The type II toxin-antitoxin system RelE/ParE family toxin from Marinobacter poses a mixed chemical problem. A binder must cover nonpolar side chains on helices and an adjoining strand, satisfy that strand's backbone, and accommodate charges of both signs nearby.

Target sequence: MKHREVRLTDGALQDINNAVNFYDQIEYGLGRYFFDSIITDMEALEFFGGLHQQRFGHYASPAKRFPFIIYYKIGETFVDVRAVLDTRENPVNTDKRLER

Starting nanobody (VHH): QVQLQESGGGLVQAGGSLRLSCAASGRTDSIKLMAWFRQTPGKEREFVAAIRRSRRFTLYADSVKGRLTISRGNAKNTVSLQMNVLKPDDTAVYYCAASASDGYRLFDYWGQGTQVTVSS

Predicted complex (target, then binder):
Amino acid sequence: MKHREVRLTDGALQDINNAVNFYDQIEYGLGRYFFDSIITDMEALEFFGGLHQQRFGHYASPAKRFPFIIYYKIGETFVDVRAVLDTRENPVNTDKRLER
Amino acid sequence: QVQLQESGGGLVQAGGSLRLSCAASGRTDSIKLMAWFRQTPGKEREFVAAIRRSRRFTLYADSVKGRLTISRGNAKNTVSLQMNVLKPDDTAVYYCAASASDGYRLFDYWGQGTQVTVSS
Repeated sequence: MKHREVRLTDGALQDINNAVNFYDQIEYGLGRYFFDSIITDMEALEFFGGLHQQRFGHYASPAKRFPFIIYYKIGETFVDVRAVLDTRENPVNTDKRLER
Repeated sequence: QVQLQESGGGLVQAGGSLRLSCAASGRTDSIKLMAWFRQTPGKEREFVAAIRRSRRFTLYADSVKGRLTISRGNAKNTVSLQMNVLKPDDTAVYYCAASASDGYRLFDYWGQGTQVTVSS
């Protein structure tokens, strides 16, 4: 199985930070739980990148514990995470955040 | 609780290399992730790379791909940042940071920073 390094765009980093802040406002410590869970989901992409369905021109990996999707592109040696977005978002906004 | 100390910064010519190191002390068993950030004057701190404490999982900012490599150091709770083919744009203060299970924020612990200056 091919091992690929995971990389984050500035947009994906912003998405994660925004989600962490959102969950921290709901409950103390929930943002950290979200962060830890998303890191584990991204670790899986090192080996399972390319095995997900595609949506909006990107591979789409559902987060295991939160209603989010990790959108990514794949290359020979890298997984480029482009967005980490709430599954309940308007699809038009998802297209805009995934600028090609 | 957790103390972080960077080392290895300095002045280097463009195209050169540097190796930064960060050693953690104190309650290091709570650390889940160690990371490098950098900051130029007038800009926000920028994520560079992270490595998970318990596994060999590394994560990079897209902007540094292929030139900067995070790894575990020789000692437990030490991480390194190998910086190759350095460019003047890499000039910044580099900070070591830790995400710990007992923390409230994503990165609760920060080092003092080490200056990297890349001359043309």

All structures and effects on binding are computed, not measured. Numbering is sequential along each chain.

Initially, the binder's framework residues Tyr60 and Asp62 form backbone hydrogen bonds with the target strand at Val6 and Leu8. CDR2 lies over target Val6, Met42 and Glu43, while CDR3 meets target Tyr28, Arg32 and Phe35. Each design mutates the reference, the best nanobody so far, and is compared with it.

## Design 1: R52S/L59N

In CDR2, Arg52 hydrogen-bonds to target Thr40 and forms a salt bridge with Glu43, while Leu59 rests against target Val6, Leu8 and Met42. The design ranks far worse, and no reliable pose emerges. Loss of the charge pair, the nonpolar packing or both may be responsible.

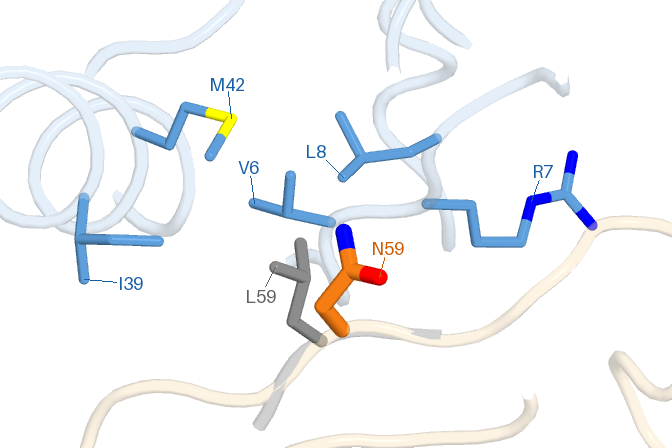
L59N overlaid on the reference pose (old side chain gray, new orange), with target Val6, Leu8 and Met42 in blue. Dashes in these pictures mark polar contacts in a single prediction; only those that persist from model to model count as bonds in the text.

## Design 2: F57Q/L106I

Phe57 in CDR2 contacts target Val6, Ile39, Met42, Glu43 and Glu46; Leu106 in CDR3 covers target Val20 and Phe35. These mutations are predicted to destabilize the complex greatly. The pose is uncertain, but replacing a ring with a polar amide seems more disruptive than exchanging aliphatic isomers.

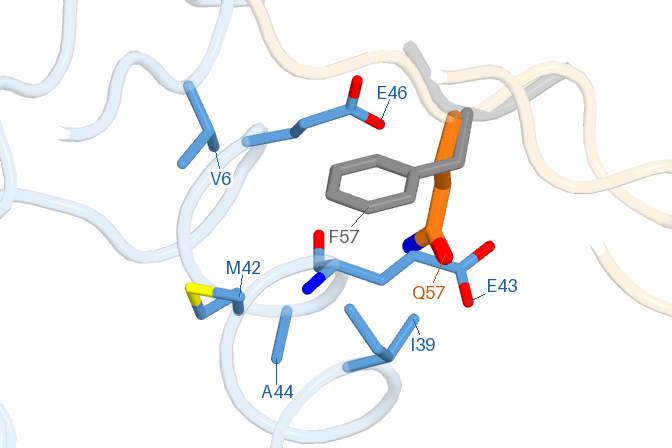
F57Q overlaid on the reference pose, near target Val6, Ile39 and Met42.

## Design 3: R55K/L106D

Arg55 in CDR2 pairs with target Glu43, and Leu106 supplements its packing with a backbone hydrogen bond to target Arg32. The result is inferior by the score. Lys55 finds no lasting partner, and Asp106 retains only target Phe35. A carboxylate probably suits this nonpolar patch poorly.

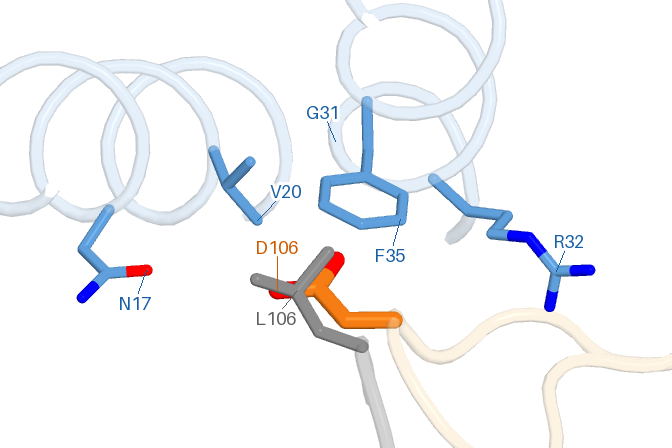
L106D beside target Val20, Arg32 and Phe35.

## Design 4: F57L/L59F/R105H

Phe57 and Leu59 share target Val6 and Met42, while the backbone of CDR3 Arg105 bonds to target Arg32. Binding is predicted to diminish sharply, and the binder cannot be placed reliably. The CDR2 pair remains hydrophobic, so shape may matter too.

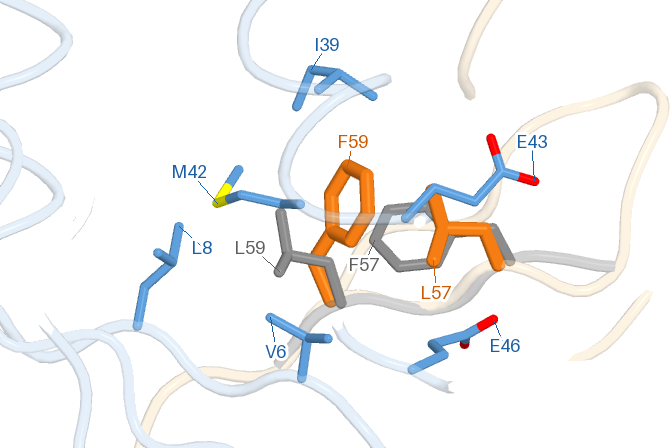
F57L/L59F overlaid on the reference pose, near target Val6, Leu8 and Met42.

## Design 5: S99Q/A100T

In CDR3, Ser99 and the backbone of Ala100 hydrogen-bond to target Arg32. This design ranks better and becomes the reference. Gln99 lies against target Arg32 and hydrogen-bonds to Asp36, while Thr100 preserves the backbone bond. Glutamine's longer reach plausibly helps, although threonine may also contribute.

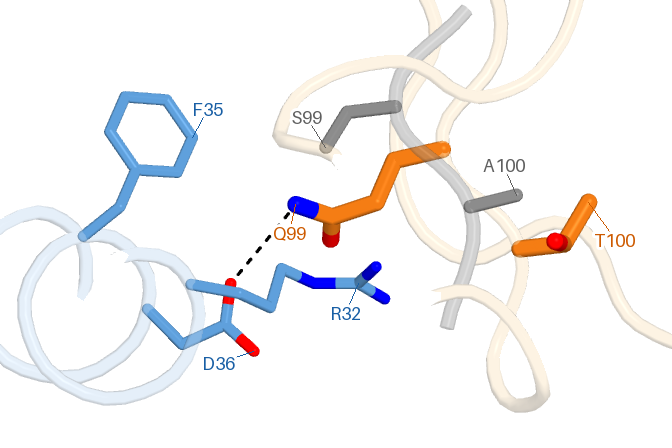
S99Q/A100T with target Arg32, Phe35 and Asp36.

## Design 6: R52N/F57H

Arg52 engages target Thr40 and Glu43, and Phe57 covers the patch around target Met42. By the score, the variant is far inferior. No dependable pose is available, but removing a cation and introducing a smaller, polar ring could each weaken the modelled interface.

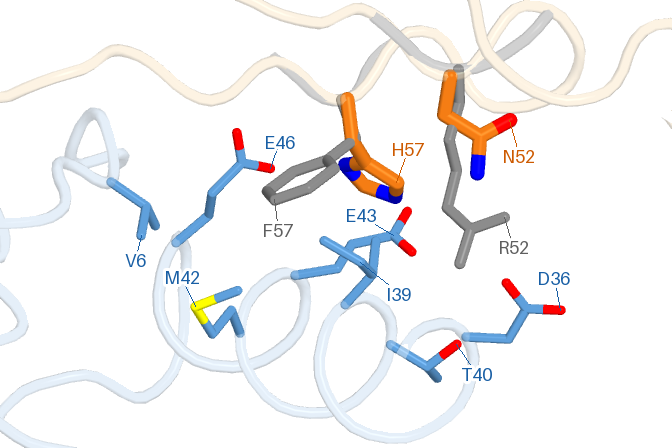
R52N/F57H overlaid on the reference pose, near target Thr40, Met42 and Glu43.

## Design 7: F57M/L59F/Y104W

Phe57 and Leu59 cover target Val6 and Met42, and CDR3 Tyr104 touches target Tyr28. A large destabilization is predicted. Met57 loses target Ile39, which Phe59 and Arg52 now touch, and Trp104 adds target Gly29. Binder Asp62 loses a salt bridge that it makes with target Arg7 in the reference. The new packing apparently cannot replace the original fit.

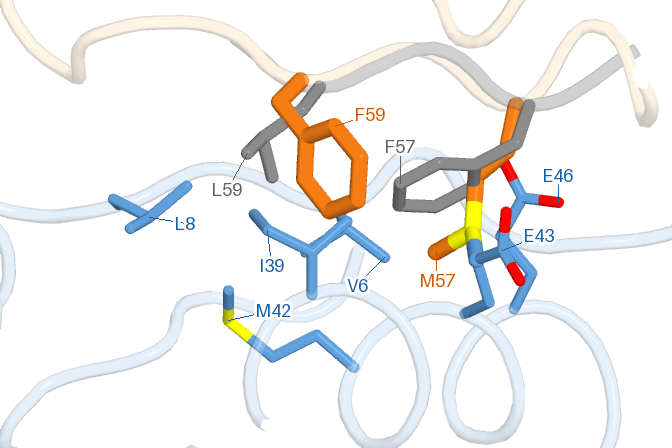
F57M/L59F against target Val6, Leu8, Ile39 and Met42.

## Design 8: R52S/R56I

Arg52 bonds to target Thr40 and Glu43, whereas its neighbor Arg56 only grazes target Glu46. The pair ranks far worse and yields no trustworthy pose. Because Arg56 is peripheral, losing Arg52 is the likelier cause.

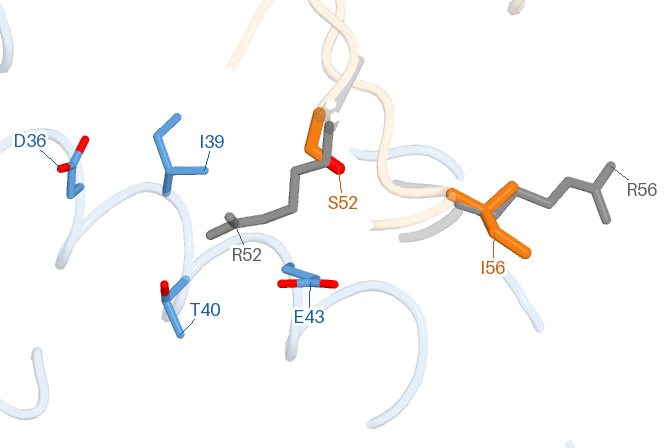
R52S/R56I with target Thr40 and Glu43.

## Design 9: F57N/Q99K

Phe57 spans the target's strand and helix, and Gln99 contacts target Arg32 and Asp36. The mutations are predicted to diminish binding severely. With the pose unresolved, the cause is uncertain, though a small amide is probably a poor substitute for the phenyl ring.

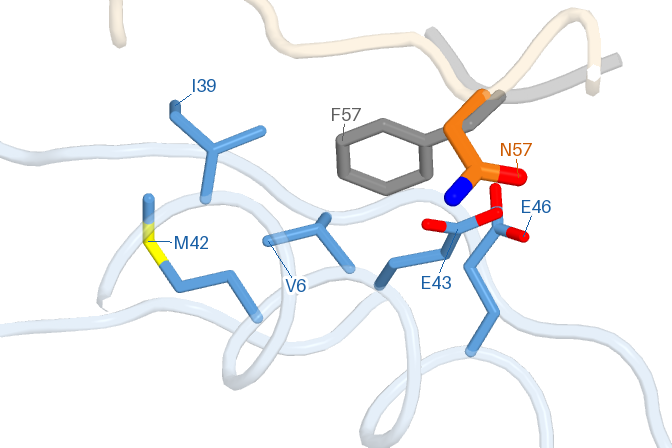
F57N overlaid on the reference pose, near target Val6, Ile39 and Met42.

## Design 10: F57L/T100A

Phe57 reaches target Val6 and Met42, among others, and the Thr100 backbone bonds to target Arg32. This combination ranks worse. Ala100 keeps that bond, but Leu57 loses both Val6 and Met42, and binder Leu59 and Asp62 lose contacts with target Leu8 and Arg7, respectively. Leucine seems to underfill the site.

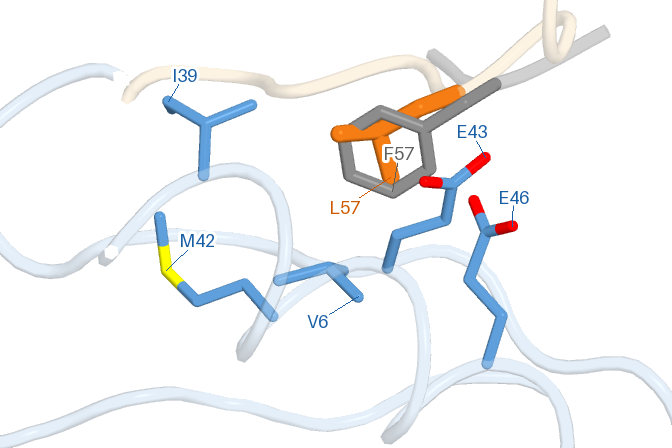
F57L near target Val6, Ile39 and Met42.

## Design 11: T100W/G103V

Thr100 and Gly103 in CDR3 both hold target Arg32 through their backbones. The design is inferior by the score. Those bonds persist and Tyr104 gains target Gly29, but binder Asp108 loses its salt bridge to Arg32. Added bulk may shift the loop.

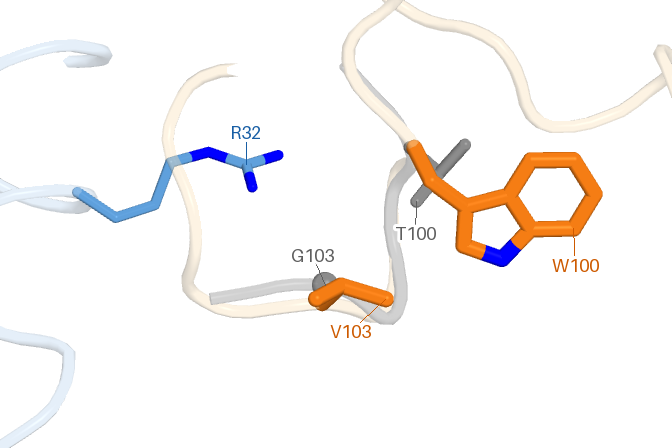
T100W/G103V around target Arg32.

## Design 12: F57Y/T100W

The Phe57 ring abuts target Met42, while Thr100 offers its backbone to target Arg32. The complex is predicted to be strongly destabilized. Trp100 keeps its bond, but Tyr57 loses Met42, and binder Tyr60 and Asp62 lose bonds to target Val6 and Arg7, respectively. The extra hydroxyl may displace the binder from the strand, although Trp100 could share responsibility.

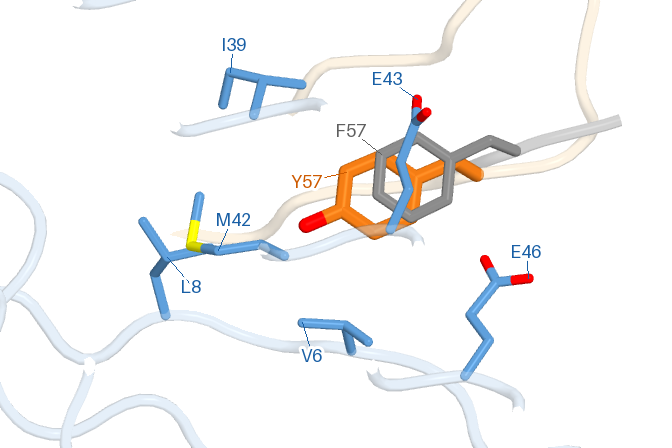
F57Y among target Val6, Leu8, Ile39 and Met42.

## Design 13: R55Y/S101G/G103Y

In the reference, Arg55 rests on target Glu43, CDR3 Ser101 skims target Arg32, and the Gly103 backbone bonds to that arginine. The variant ranks far worse. Tyr55 has no consistent contact, Gly101 remains marginal, and both Tyr103 and Thr100 lose their backbone bonds to Arg32, suggesting a distorted CDR3.

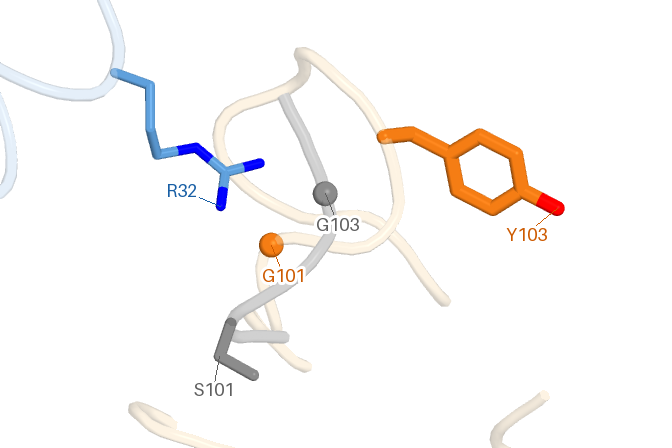
S101G/G103Y beside target Arg32.

## Design 14: K32D/T58K/R105S

Binder Lys32 in CDR1 pairs with target Asp36 but lies near the like-charged target Arg32. CDR2 Thr58 brushes target Val6 and Glu46, and the Arg105 backbone bonds to Arg32. The ranking is essentially unchanged, so the reference stays. Asp32 and Lys58 make only faint contact, Ser105 keeps the backbone bond, and Asp62 loses its bridge to target Arg7. Reduced repulsion may offset the lost salt bridges.

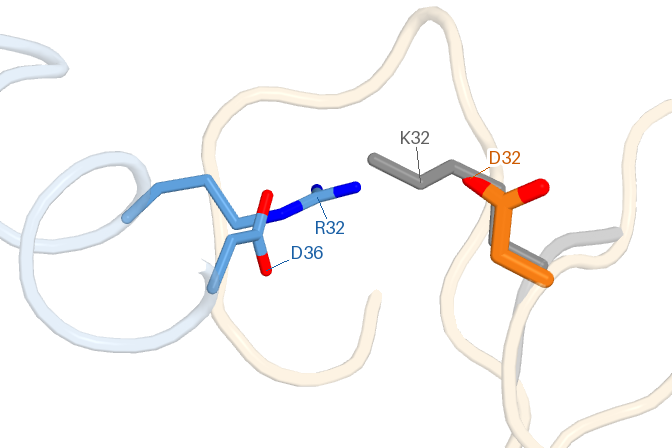
K32D near target Arg32 and Asp36.

## Design 15: R52K/T58K/G103S

Arg52 bonds to target Thr40 and Glu43, Thr58 scarcely meets the target, and the Gly103 backbone holds target Arg32. This design is superior by the score, and all three mutations carry forward. Lys52 gives up Thr40 but packs against Glu43 and keeps that salt bridge; Lys58 stays marginal, and Ser103 retains the backbone bond. Tyr104 gains target Gly29 and Leu106 packs against Arg32, while binder Lys32 and Asp108 lose salt bridges. Closer CDR3 packing may help, but no single mutation can be credited.

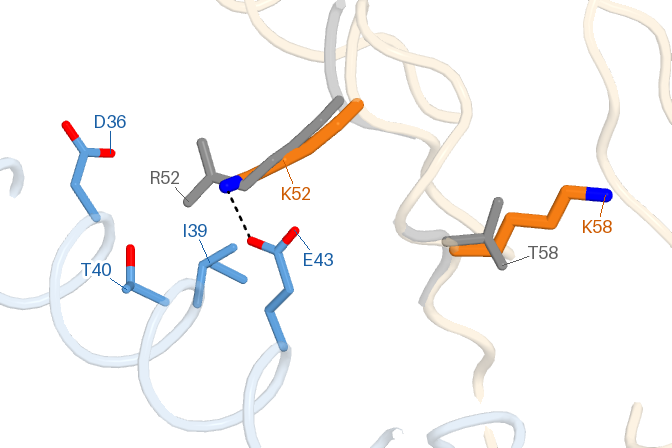
R52K/T58K with target Thr40 and Glu43.

## Design 16: K32D/R105E

Binder Lys32 sits near target Arg32, which also bonds to the Arg105 backbone. Predicted binding is about the same, and the reference is retained. Asp32 now forms a salt bridge with Arg32 and Glu105 adds a hydrogen bond to target Tyr28, while Lys52 loses packing on target Glu43. The cost of desolvating carboxylates may cancel the gains.

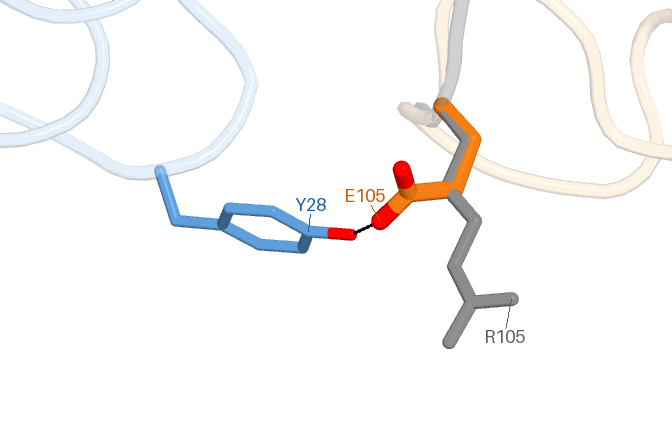
R105E beside target Tyr28.

## Design 17: K32D/L106N

Binder Lys32 faces target Arg32, and Leu106 covers target Val20, Arg32 and Phe35. The mutations are predicted to diminish binding. Asp32 again pairs with Arg32 and Gln99 gains Phe35, but Asn106 touches only Phe35. Since K32D appears in two neutral designs, lost nonpolar packing at 106 is the likelier explanation.

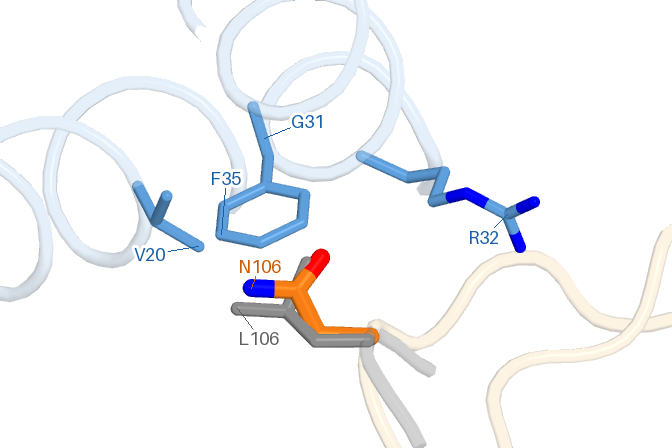
L106N near target Val20, Arg32 and Phe35.

## Design 18: F57N/S103E/R105D

Phe57 occupies the patch around target Ile39 and Met42, and the Ser103 and Arg105 backbones bond to target Arg32. The outcome is far inferior by the score, with no credible pose. As in design 9, removal of the ring is suspect, though the new acids may contribute.

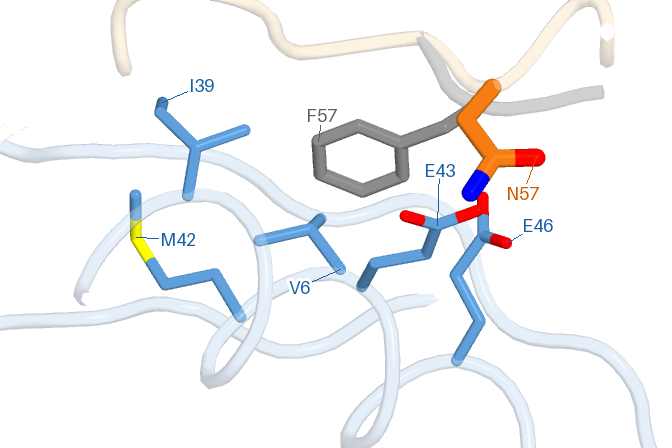
F57N overlaid on the reference pose, with target Ile39, Met42 and Glu43.

## Design 19: R56G/L106I

Arg56 lightly touches target His3 and Glu46, while Leu106 lies against target Val20, Arg32 and Phe35. The pair is predicted to boost binding and is kept. Gly56 makes no persistent contact, and Ile106 retains the same partners. Binder Asp62 gains packing on target Leu8 and now lies near target Asp10 instead of Asp80. These contacts do not clearly explain the gain.

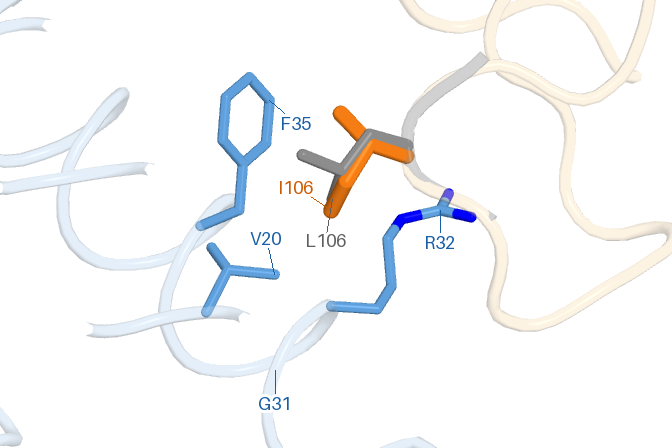
L106I against target Val20, Arg32 and Phe35.

## Final design and target preferences

Design 19 is the best overall. It carries R52K/R56G/T58K/S99Q/A100T/G103S/L106I, ranks far better than the start and has a confidently predicted interface.

Final sequence: QVQLQESGGGLVQAGGSLRLSCAASGRTDSIKLMAWFRQTPGKEREFVAAIKRSRGFKLYADSVKGRLTISRGNAKNTVSLQMNVLKPDDTAVYYCAAQTSDSYRIFDYWGQGTQVTVSS

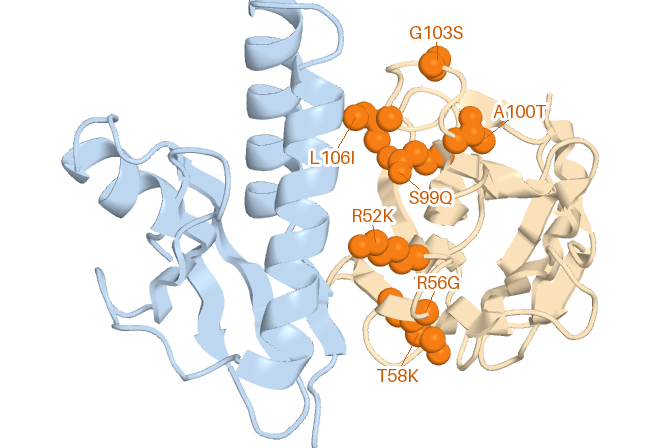
The final complex, with the target pale blue, the binder pale orange and side chains that differ from the start as orange spheres.

Because no mutation is tested alone, preferences at single positions are inferences. The predictions favor a nonpolar center of binder Phe57 and Leu59 over target Val6, Leu8, Ile39 and Met42, beside the backbone pairing of binder Tyr60 and Asp62. They also favor lysine or arginine at 52, facing target Glu43, and leucine or isoleucine at 106, over target Val20 and Phe35. In the best designs, Gln99 reaches target Asp36, while the backbones at 100, 103 and 105 hold target Arg32.

The predictions argue against replacing Phe57, even with tyrosine, and against asparagine or phenylalanine at 59, neutral residues at 52, polar residues at 106 and bulky ones at 100 or 103. Charge changes at binder 32 and 105 can be tolerated but bring no evident gain, so the predictions favor preserving the nonpolar fit and the shape of CDR3 over adding charge pairs.